# Side-chain swaps in a minibinder against a bacterial polyketide cyclase

A valine set between two glutamates marks the site on the target, a bacterial polyketide cyclase. It offers a small hydrophobic patch on a beta strand, in a site otherwise rich in acidic side chains.

Target sequence: MTPEQIVREFFEEVRSGNNPDYSNQLMAEQVLAHQIVSEVEQTVLRTPKDYAEHVREMIEAYGNFSLEIQEFLVQGNKVYVRWKQVGKHVGEIDGFPPTGLPVIEIASAVYKIENEKIAEYWIQIDRSGIQKQLESNKNIK

Starting minibinder, 87 residues: GIKFKPMNLELHGGPVPIIVKQINLLSAEDAEDGIHYTVLLLVYFIKRGERREQVVILRMSKELYDEIMSSESPEKEFARLIKYLLQ

The two are predicted to dock like this:
Amino acid sequence: MTPEQIVREFFEEVRSGNNPDYSNQLMAEQVLAHQIVSEVEQTVLRTPKDYAEHVREMIEAYGNFSLEIQEFLVQGNKVYVRWKQVGKHVGEIDGFPPTGLPVIEIASAVYKIENEKIAEYWIQIDRSGIQKQLESNKNIK
Amino acid sequence: GIKFKPMNLELHGGPVPIIVKQINLLSAEDAEDGIHYTVLLLVYFIKRGERREQVVILRMSKELYDEIMSSESPEKEFARLIKYLLQ
Repeated sequence: MTPEQIVREFFEEVRSGNNPDYSNQLMAEQVLAHQIVSEVEQTVLRTPKDYAEHVREMIEAYGNFSLEIQEFLVQGNKVYVRWKQVGKHVGEIDGFPPTGLPVIEIASAVYKIENEKIAEYWIQIDRSGIQKQLESNKNIK
Repeated sequence: GIKFKPMNLELHGGPVPIIVKQINLLSAEDAEDGIHYTVLLLVYFIKRGERREQVVILRMSKELYDEIMSSESPEKEFARLIKYLLQ
């Protein structure tokens, strides 16, 4: 499978929430998950099982969210994706109790492919936008 | 604004508290903006009655590392830094 095919399947099956355990087919045994933030550079080491559980936690918080790929660029063994996720606030998110209202995530990541598996990624999430929605939604309810 | 609570009372990136169990300084390097440390954390949390662990690697300034390690509870200060990282 090409880097493009691997990352497209990853989004269609795993990141979408449709089949979280398919991470075992697409991710290396240890994945470097770089969290791109300005406060402190940080990397989480994840197994495919860890990532599948992370996806299940997203479903518990956001329900059966939708995910739209807004940009998809391929250069060698690296794939850039930018997406828009629309979920429903059905579980606790960052200490905010559920409101039942929509929460939109806009995020991007670069995925690095080695040996036909995702080995490393750099993810950036509009966390301030999510926080503002959580605060605003709380005041409406 | 964003509320930063003690690691055992407010969940960061998930529904469970995060506990920093080990702090290992792995390396130091000179960068354009000063000396930076690579720090390995062993992070524990409990999910559905199961103890889970994750390795988190931080790259931070020497000044921030020294400030945290001189605090009353370095483990709690490191846990606060990784609040948004486990998402």

All structures here are computed, and every change in binding is a prediction rather than a measurement.

At the start, the binder's fourth strand pairs with the target backbone at Glu41, Thr43 and Leu45. Binder Leu58 rests against the target's valine, Val40, and against Gln42, while binder Lys47, Arg48 and Arg52 form salt bridges with glutamates on a target helix. Each trial alters the best binder so far, called the working design, and is compared with it.

Trial 1. Ile57 to Thr and Leu58 to Ala together send computed binding sharply down. Ile57 had paired with the backbone of target Thr43 and touched Leu45, while Leu58 covered target Val40 and Gln42. The variant cannot be placed reliably on the target. Alanine may be too small to cover the valine, but neither swap is tested alone here, and both are dropped.

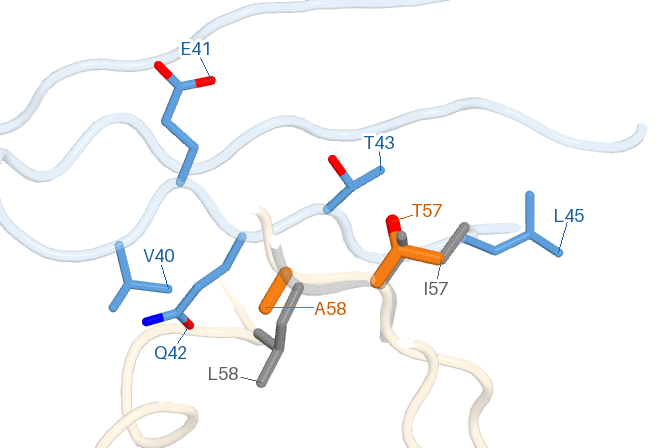
Ile57 to Thr and Leu58 to Ala beside target Val40, Gln42, Thr43 and Leu45, with old side chains gray, new ones orange and target residues blue. Dashes in these pictures mark polar contacts in a single prediction; the text follows the consensus of the predictions, so the two can differ.

Trial 2. Leu85 to Ala ranks higher and enters the working design. In the binder's second helix, leucine lay against target Gln35 and Gln42. Alanine keeps the Gln42 contact and adds a backbone hydrogen bond to target Arg46, while binder Lys83 and Tyr84 gain a salt bridge and a hydrogen bond, respectively, with target Asp94. The smaller side chain may let the helix settle more favorably.

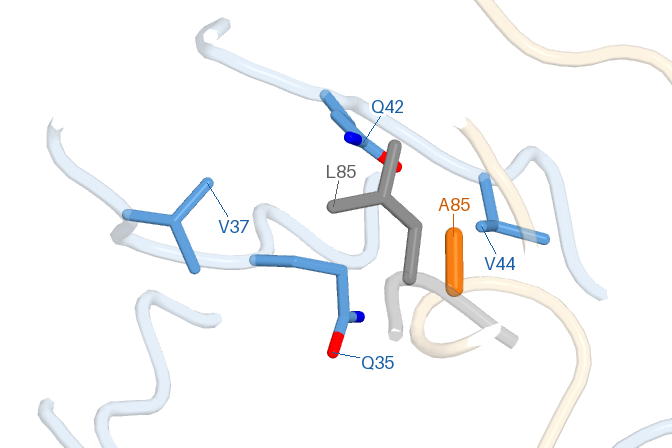
Leu85 to Ala near target Gln35, Val37, Gln42 and Val44.

Trial 3. The predicted effect of Ile57 to Ser, Met60 to Phe, Ile82 to Gln and Lys83 to Phe is negative, and none is kept. Contacts at positions 57, 60 and 82 are essentially unchanged. Phenylalanine cannot replace the salt bridge from Lys83 to target Asp94, and the hydrogen bonds gained in trial 2 disappear. These polar losses plausibly contribute.

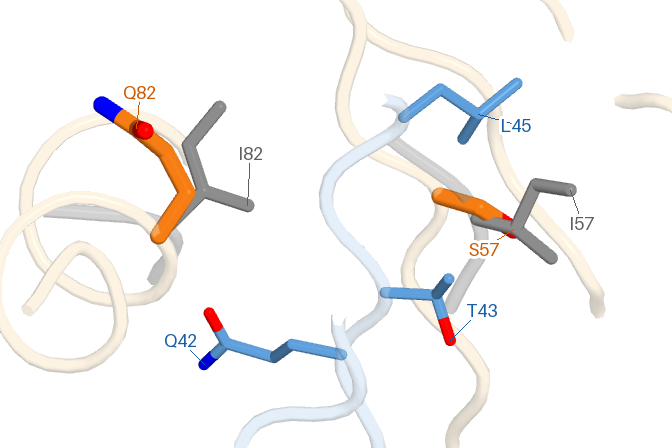
Ile57 to Ser and Ile82 to Gln with target Gln42, Thr43 and Leu45.

Trial 4. With Gly14 to Arg, computed binding goes up, and the swap is carried forward. This loop position only grazes the target, at Glu92 before and Gly95 after. Elsewhere, binder Gln54 gains a hydrogen bond to target Asp50. Positive charge may suit the acidic surface, but the arginine's own contacts do not explain the gain.

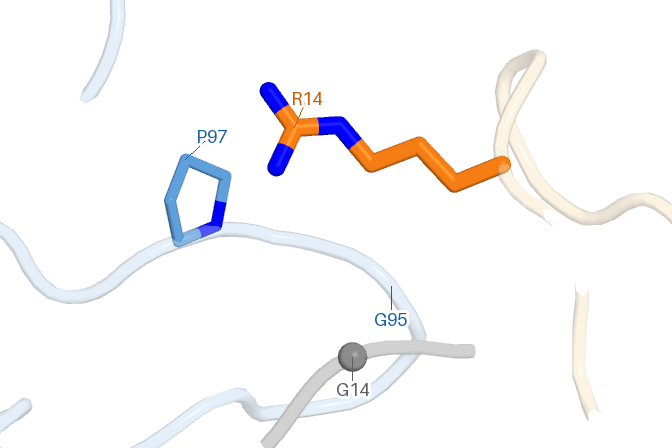
Gly14 to Arg near target Gly95 and Pro97, with the old binder laid onto the new pose.

Trial 5. Leu40 to Ala with Ser61 to Arg ranks higher, and both are kept. Binder position 40, in the third strand, has no lasting target contact in either form. Ser61 had none either, but arginine reaches from the fourth strand to form a salt bridge with target Glu39. Binder Tyr84 also gains contact with target Val37, while Ala85 loses its bond to target Arg46. The new charge pair is a likely contributor, although the swaps arrive together.

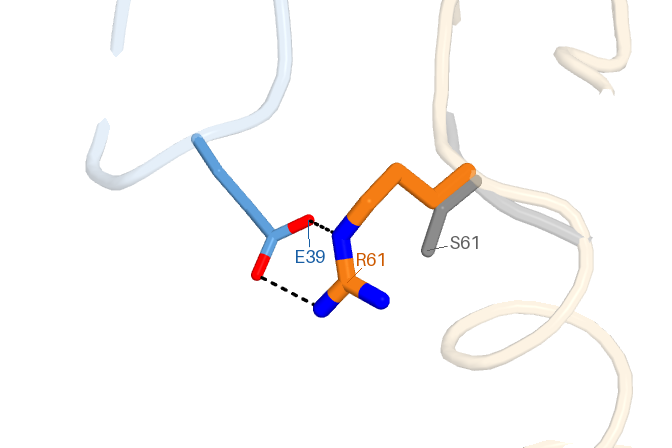
Ser61 to Arg beside target Glu39, with the old binder laid onto the new pose.

Trial 6. Ile57 to Thr leaves computed binding about level, so the working design keeps isoleucine. Both residues pair with target Thr43 through the backbone, and both are beta-branched, a shape that suits strands. This tolerance points toward Leu58 to Ala as the costly swap in trial 1.

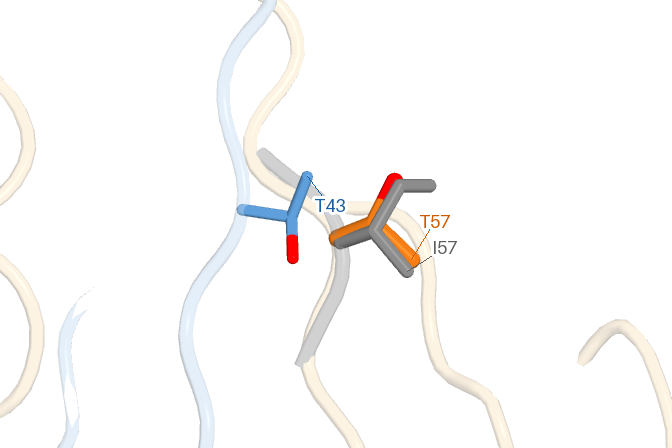
Ile57 to Thr opposite target Thr43.

Trial 7. Lys47 to His, Leu58 to Pro, Arg59 to Tyr and Ala85 to Gly have a strongly negative predicted effect and are discarded. Positions 47 and 59 lose their salt bridges to target Glu57 and Glu41, Pro58 and Gly85 only brush the target, and the binder shifts. Proline lacks a backbone NH and generally fits strands poorly, but its share of the loss cannot be separated.

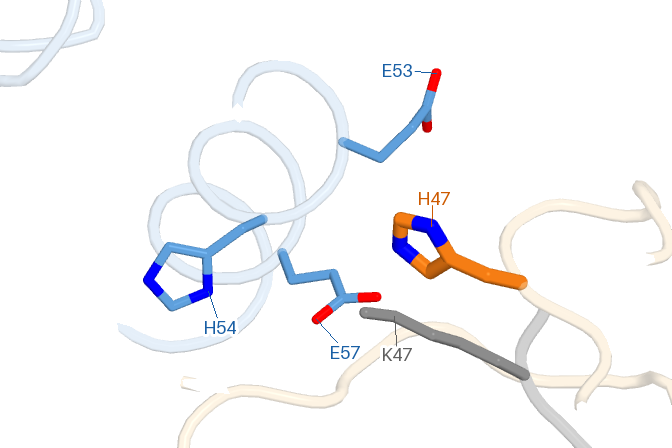
Lys47 to His near target Glu53, His54 and Glu57.

Trial 8. Arg14 to Gly, Phe45 to Tyr, Ile57 to Thr and Arg59 to Lys send computed binding sharply up. All enter the working design, undoing trial 4. Arg14 had no stable target contact by now, and position 45 has none before or after. Thr57 and Lys59 preserve the strand pairing, although the salt bridge to target Glu41 is lost. The new contacts come from binder His12, which lies against target Glu92, hydrogen-bonds to it and pairs with the Gly95 backbone. Glycine's flexibility may let the loop reach this position, but no swap can take sole credit.

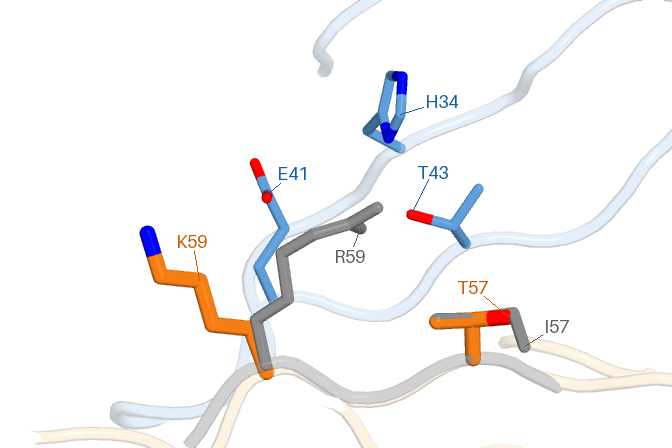
Arg59 to Lys and Ile57 to Thr with target His34, Glu41 and Thr43.

Trial 9. A variant with His12 to Gln, Arg48 to Gly, Leu81 to Tyr and Lys83 to Arg ranks far lower and is set aside. Gln12 loses histidine's hold on target Glu92 and Gly95, Gly48 gives up salt bridges to target Glu57 and Glu60, and Arg83 scarcely reaches target Asp94. The binder moves, and the new contact between its Tyr81 and target Val40 apparently cannot compensate.

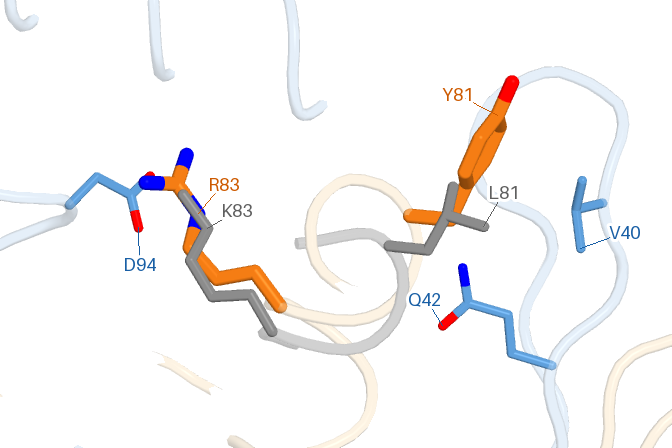
Leu81 to Tyr and Lys83 to Arg near target Val40, Gln42 and Asp94.

Trial 10. Computed binding goes down with Arg61 to Ser, so arginine stays. Short, neutral serine loses both the packing and the salt bridge with target Glu39, and binder Gly13 loses its backbone bond to target Asp94. This isolated reversal supports a role for arginine in the gain of trial 5.

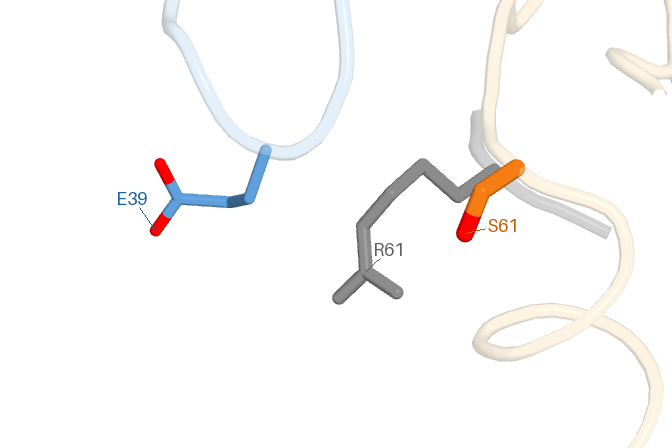
Arg61 to Ser beside target Glu39.

Trial 11. Leu58 to Gln has a large negative predicted effect and is not kept. Glutamine still lies against target Val40 and Gln42, and even adds a hydrogen bond to Gln42. That bond probably fails to repay the cost of burying a polar amide against valine. The binder's loop contacts also rearrange, with His12 releasing target Glu92 and Gly95 and binder Glu10 approaching the like-charged Glu92.

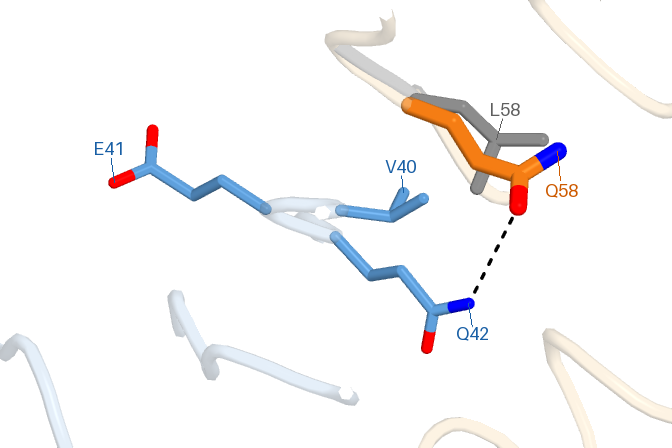
Leu58 to Gln with target Val40, Glu41 and Gln42.

Trial 12. Together, Lys47 to Thr, Leu58 to Phe, Leu81 to Phe and Ile82 to Thr rank far lower, leaving the working design unchanged. At target Glu57, a hydrogen bond from Thr47 replaces the salt bridge. Phe58 touches target Val40 but no longer Gln42, Phe81 gains contact with target Glu39 and Val40, and position 82 loses its faint contact. The binder shifts and the His12 contacts vanish. Two aromatic rings may crowd the valine, though neither is tested alone.

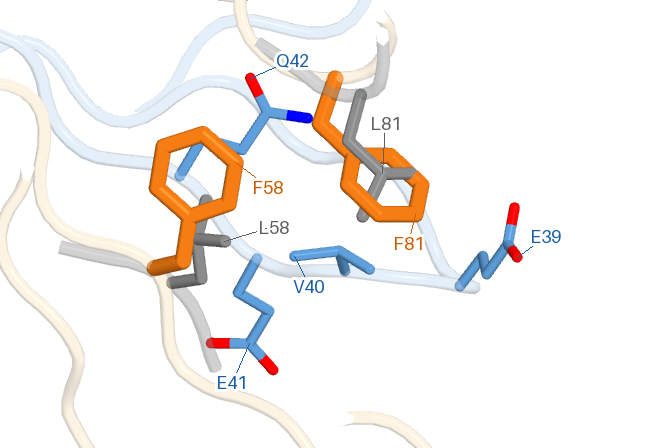
Leu58 to Phe and Leu81 to Phe around target Glu39, Val40, Glu41 and Gln42.

Trial 13. The predicted effect of Gly13 to Lys is roughly neutral, and glycine stays. Either residue bonds to target Asp94 backbone to backbone, and lysine adds no salt bridge. Merely placing a positive charge near an acid seems insufficient.

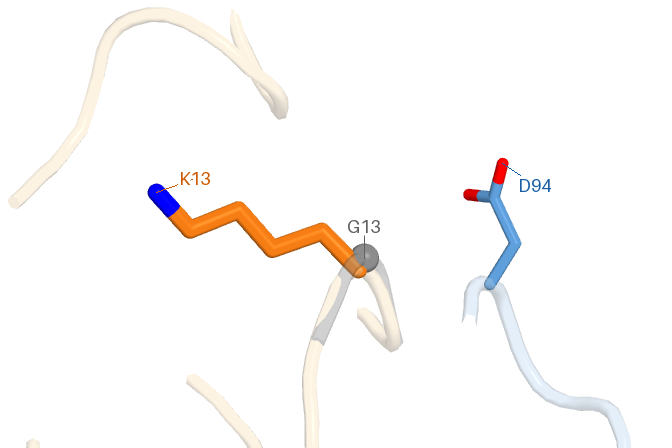
Gly13 to Lys beside target Asp94.

Trial 14. With His12 to Lys, Gly14 to Pro, Pro15 to Tyr and Leu58 to Lys, computed binding goes steeply down, and all are dropped. No reliable pose emerges, so the new contacts are unknown. The swaps remove the histidine that held target Glu92 and the proline that lay against target Glu57, Glu60 and Ala61. They also put a charge where leucine covered target Val40. Any of these changes could contribute.

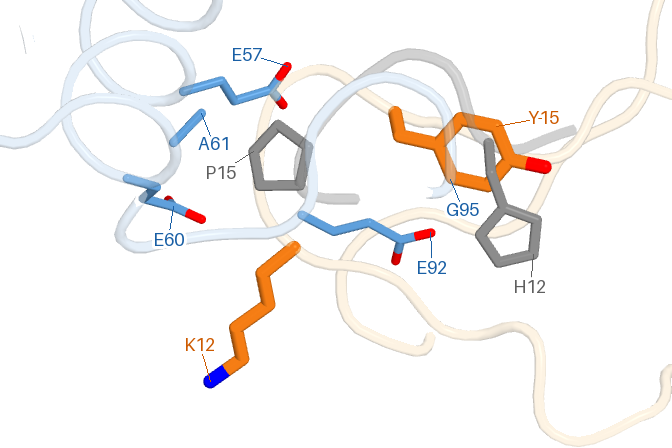
Pro15 to Tyr and His12 to Lys near target Glu57, Glu60, Ala61, Glu92 and Gly95, with the variant laid onto the earlier design's pose.

Trial 15. Thr57 to Ile ranks lower, so threonine remains. The backbone bond to target Thr43 persists, but binder His12 leaves target Glu92 and Gly95 for Ala61, and binder Glu10 nears Glu92. Since the two residues ranked alike in trial 6, threonine's advantage seems to depend on the other swaps of trial 8. Its local contacts do not show why.

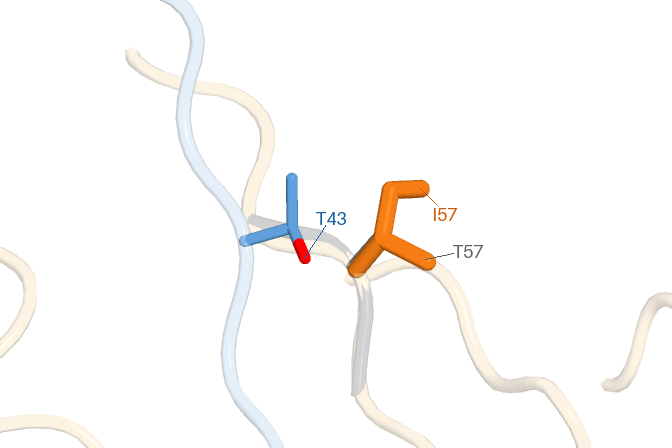
Thr57 to Ile opposite target Thr43.

Trial 16. Arg61 to Glu has a negative predicted effect and is not adopted. Glutamate loses arginine's contact with target Glu39, whose charge it shares, and binder His12 and Gly13 lose their backbone bonds to target Gly95 and Asp94. Neutral serine also ranked lower, so the missing arginine may explain the result without any need for repulsion.

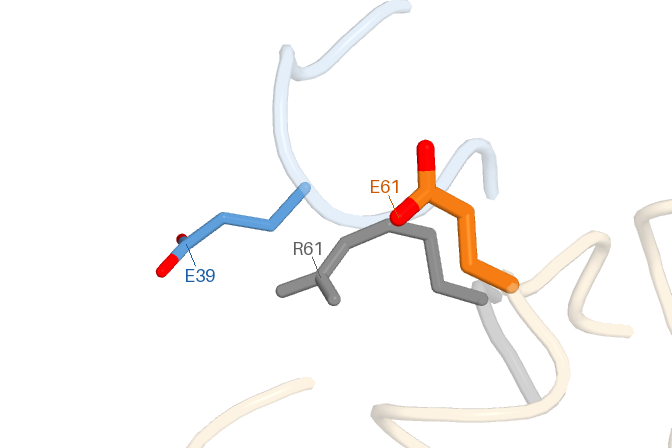
Arg61 to Glu beside target Glu39.

The best design overall is that of trial 8, which ranks far higher than the start and has a confidently predicted interface. It carries Leu40 to Ala, Phe45 to Tyr, Ile57 to Thr, Arg59 to Lys, Ser61 to Arg and Leu85 to Ala.

Final sequence: GIKFKPMNLELHGGPVPIIVKQINLLSAEDAEDGIHYTVALLVYYIKRGERREQVVTLKMRKELYDEIMSSESPEKEFARLIKYALQ

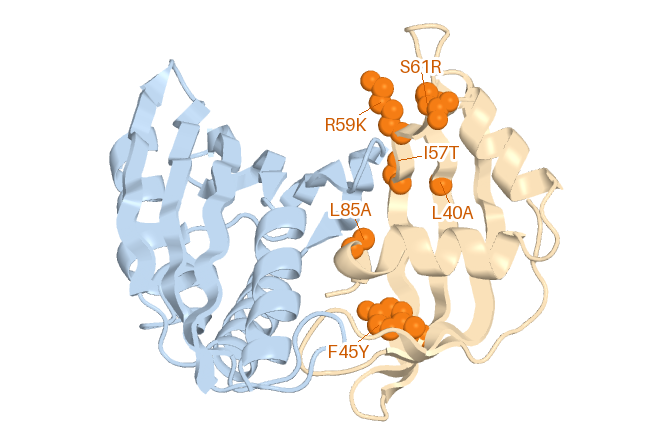
The final complex, with the target pale blue, the binder pale orange and side chains that differ from the start as orange spheres.

Against this target, the predictions favor a binder strand that pairs with target Thr43 and Glu41 through positions 57 and 59, with leucine at 58 covering target Val40 and Gln42. Threonine is preferred to isoleucine at 57 in the final setting. Around this strand, they favor positive side chains that reach an acid on the target: Arg61 to Glu39, Lys47 to Glu57, Arg48 to Glu57 and Glu60, Arg52 to Glu53, and Lys83 to Asp94. Of these, only Arg61 is tested alone. Alanine is preferred to leucine at binder position 85, beside Tyr84, which lies against target Val37, Asp94 and Arg127. The favored binder loop holds His12 against target Glu92 and Gly95, and Pro15 against the target helix.

The predictions most clearly disfavor replacing Leu58: every variant lacking it ranks far lower, although only glutamine is tested by itself. They also disfavor serine or glutamate at 61, combinations that strip several salt bridges, and changes that draw His12 away from the target loop.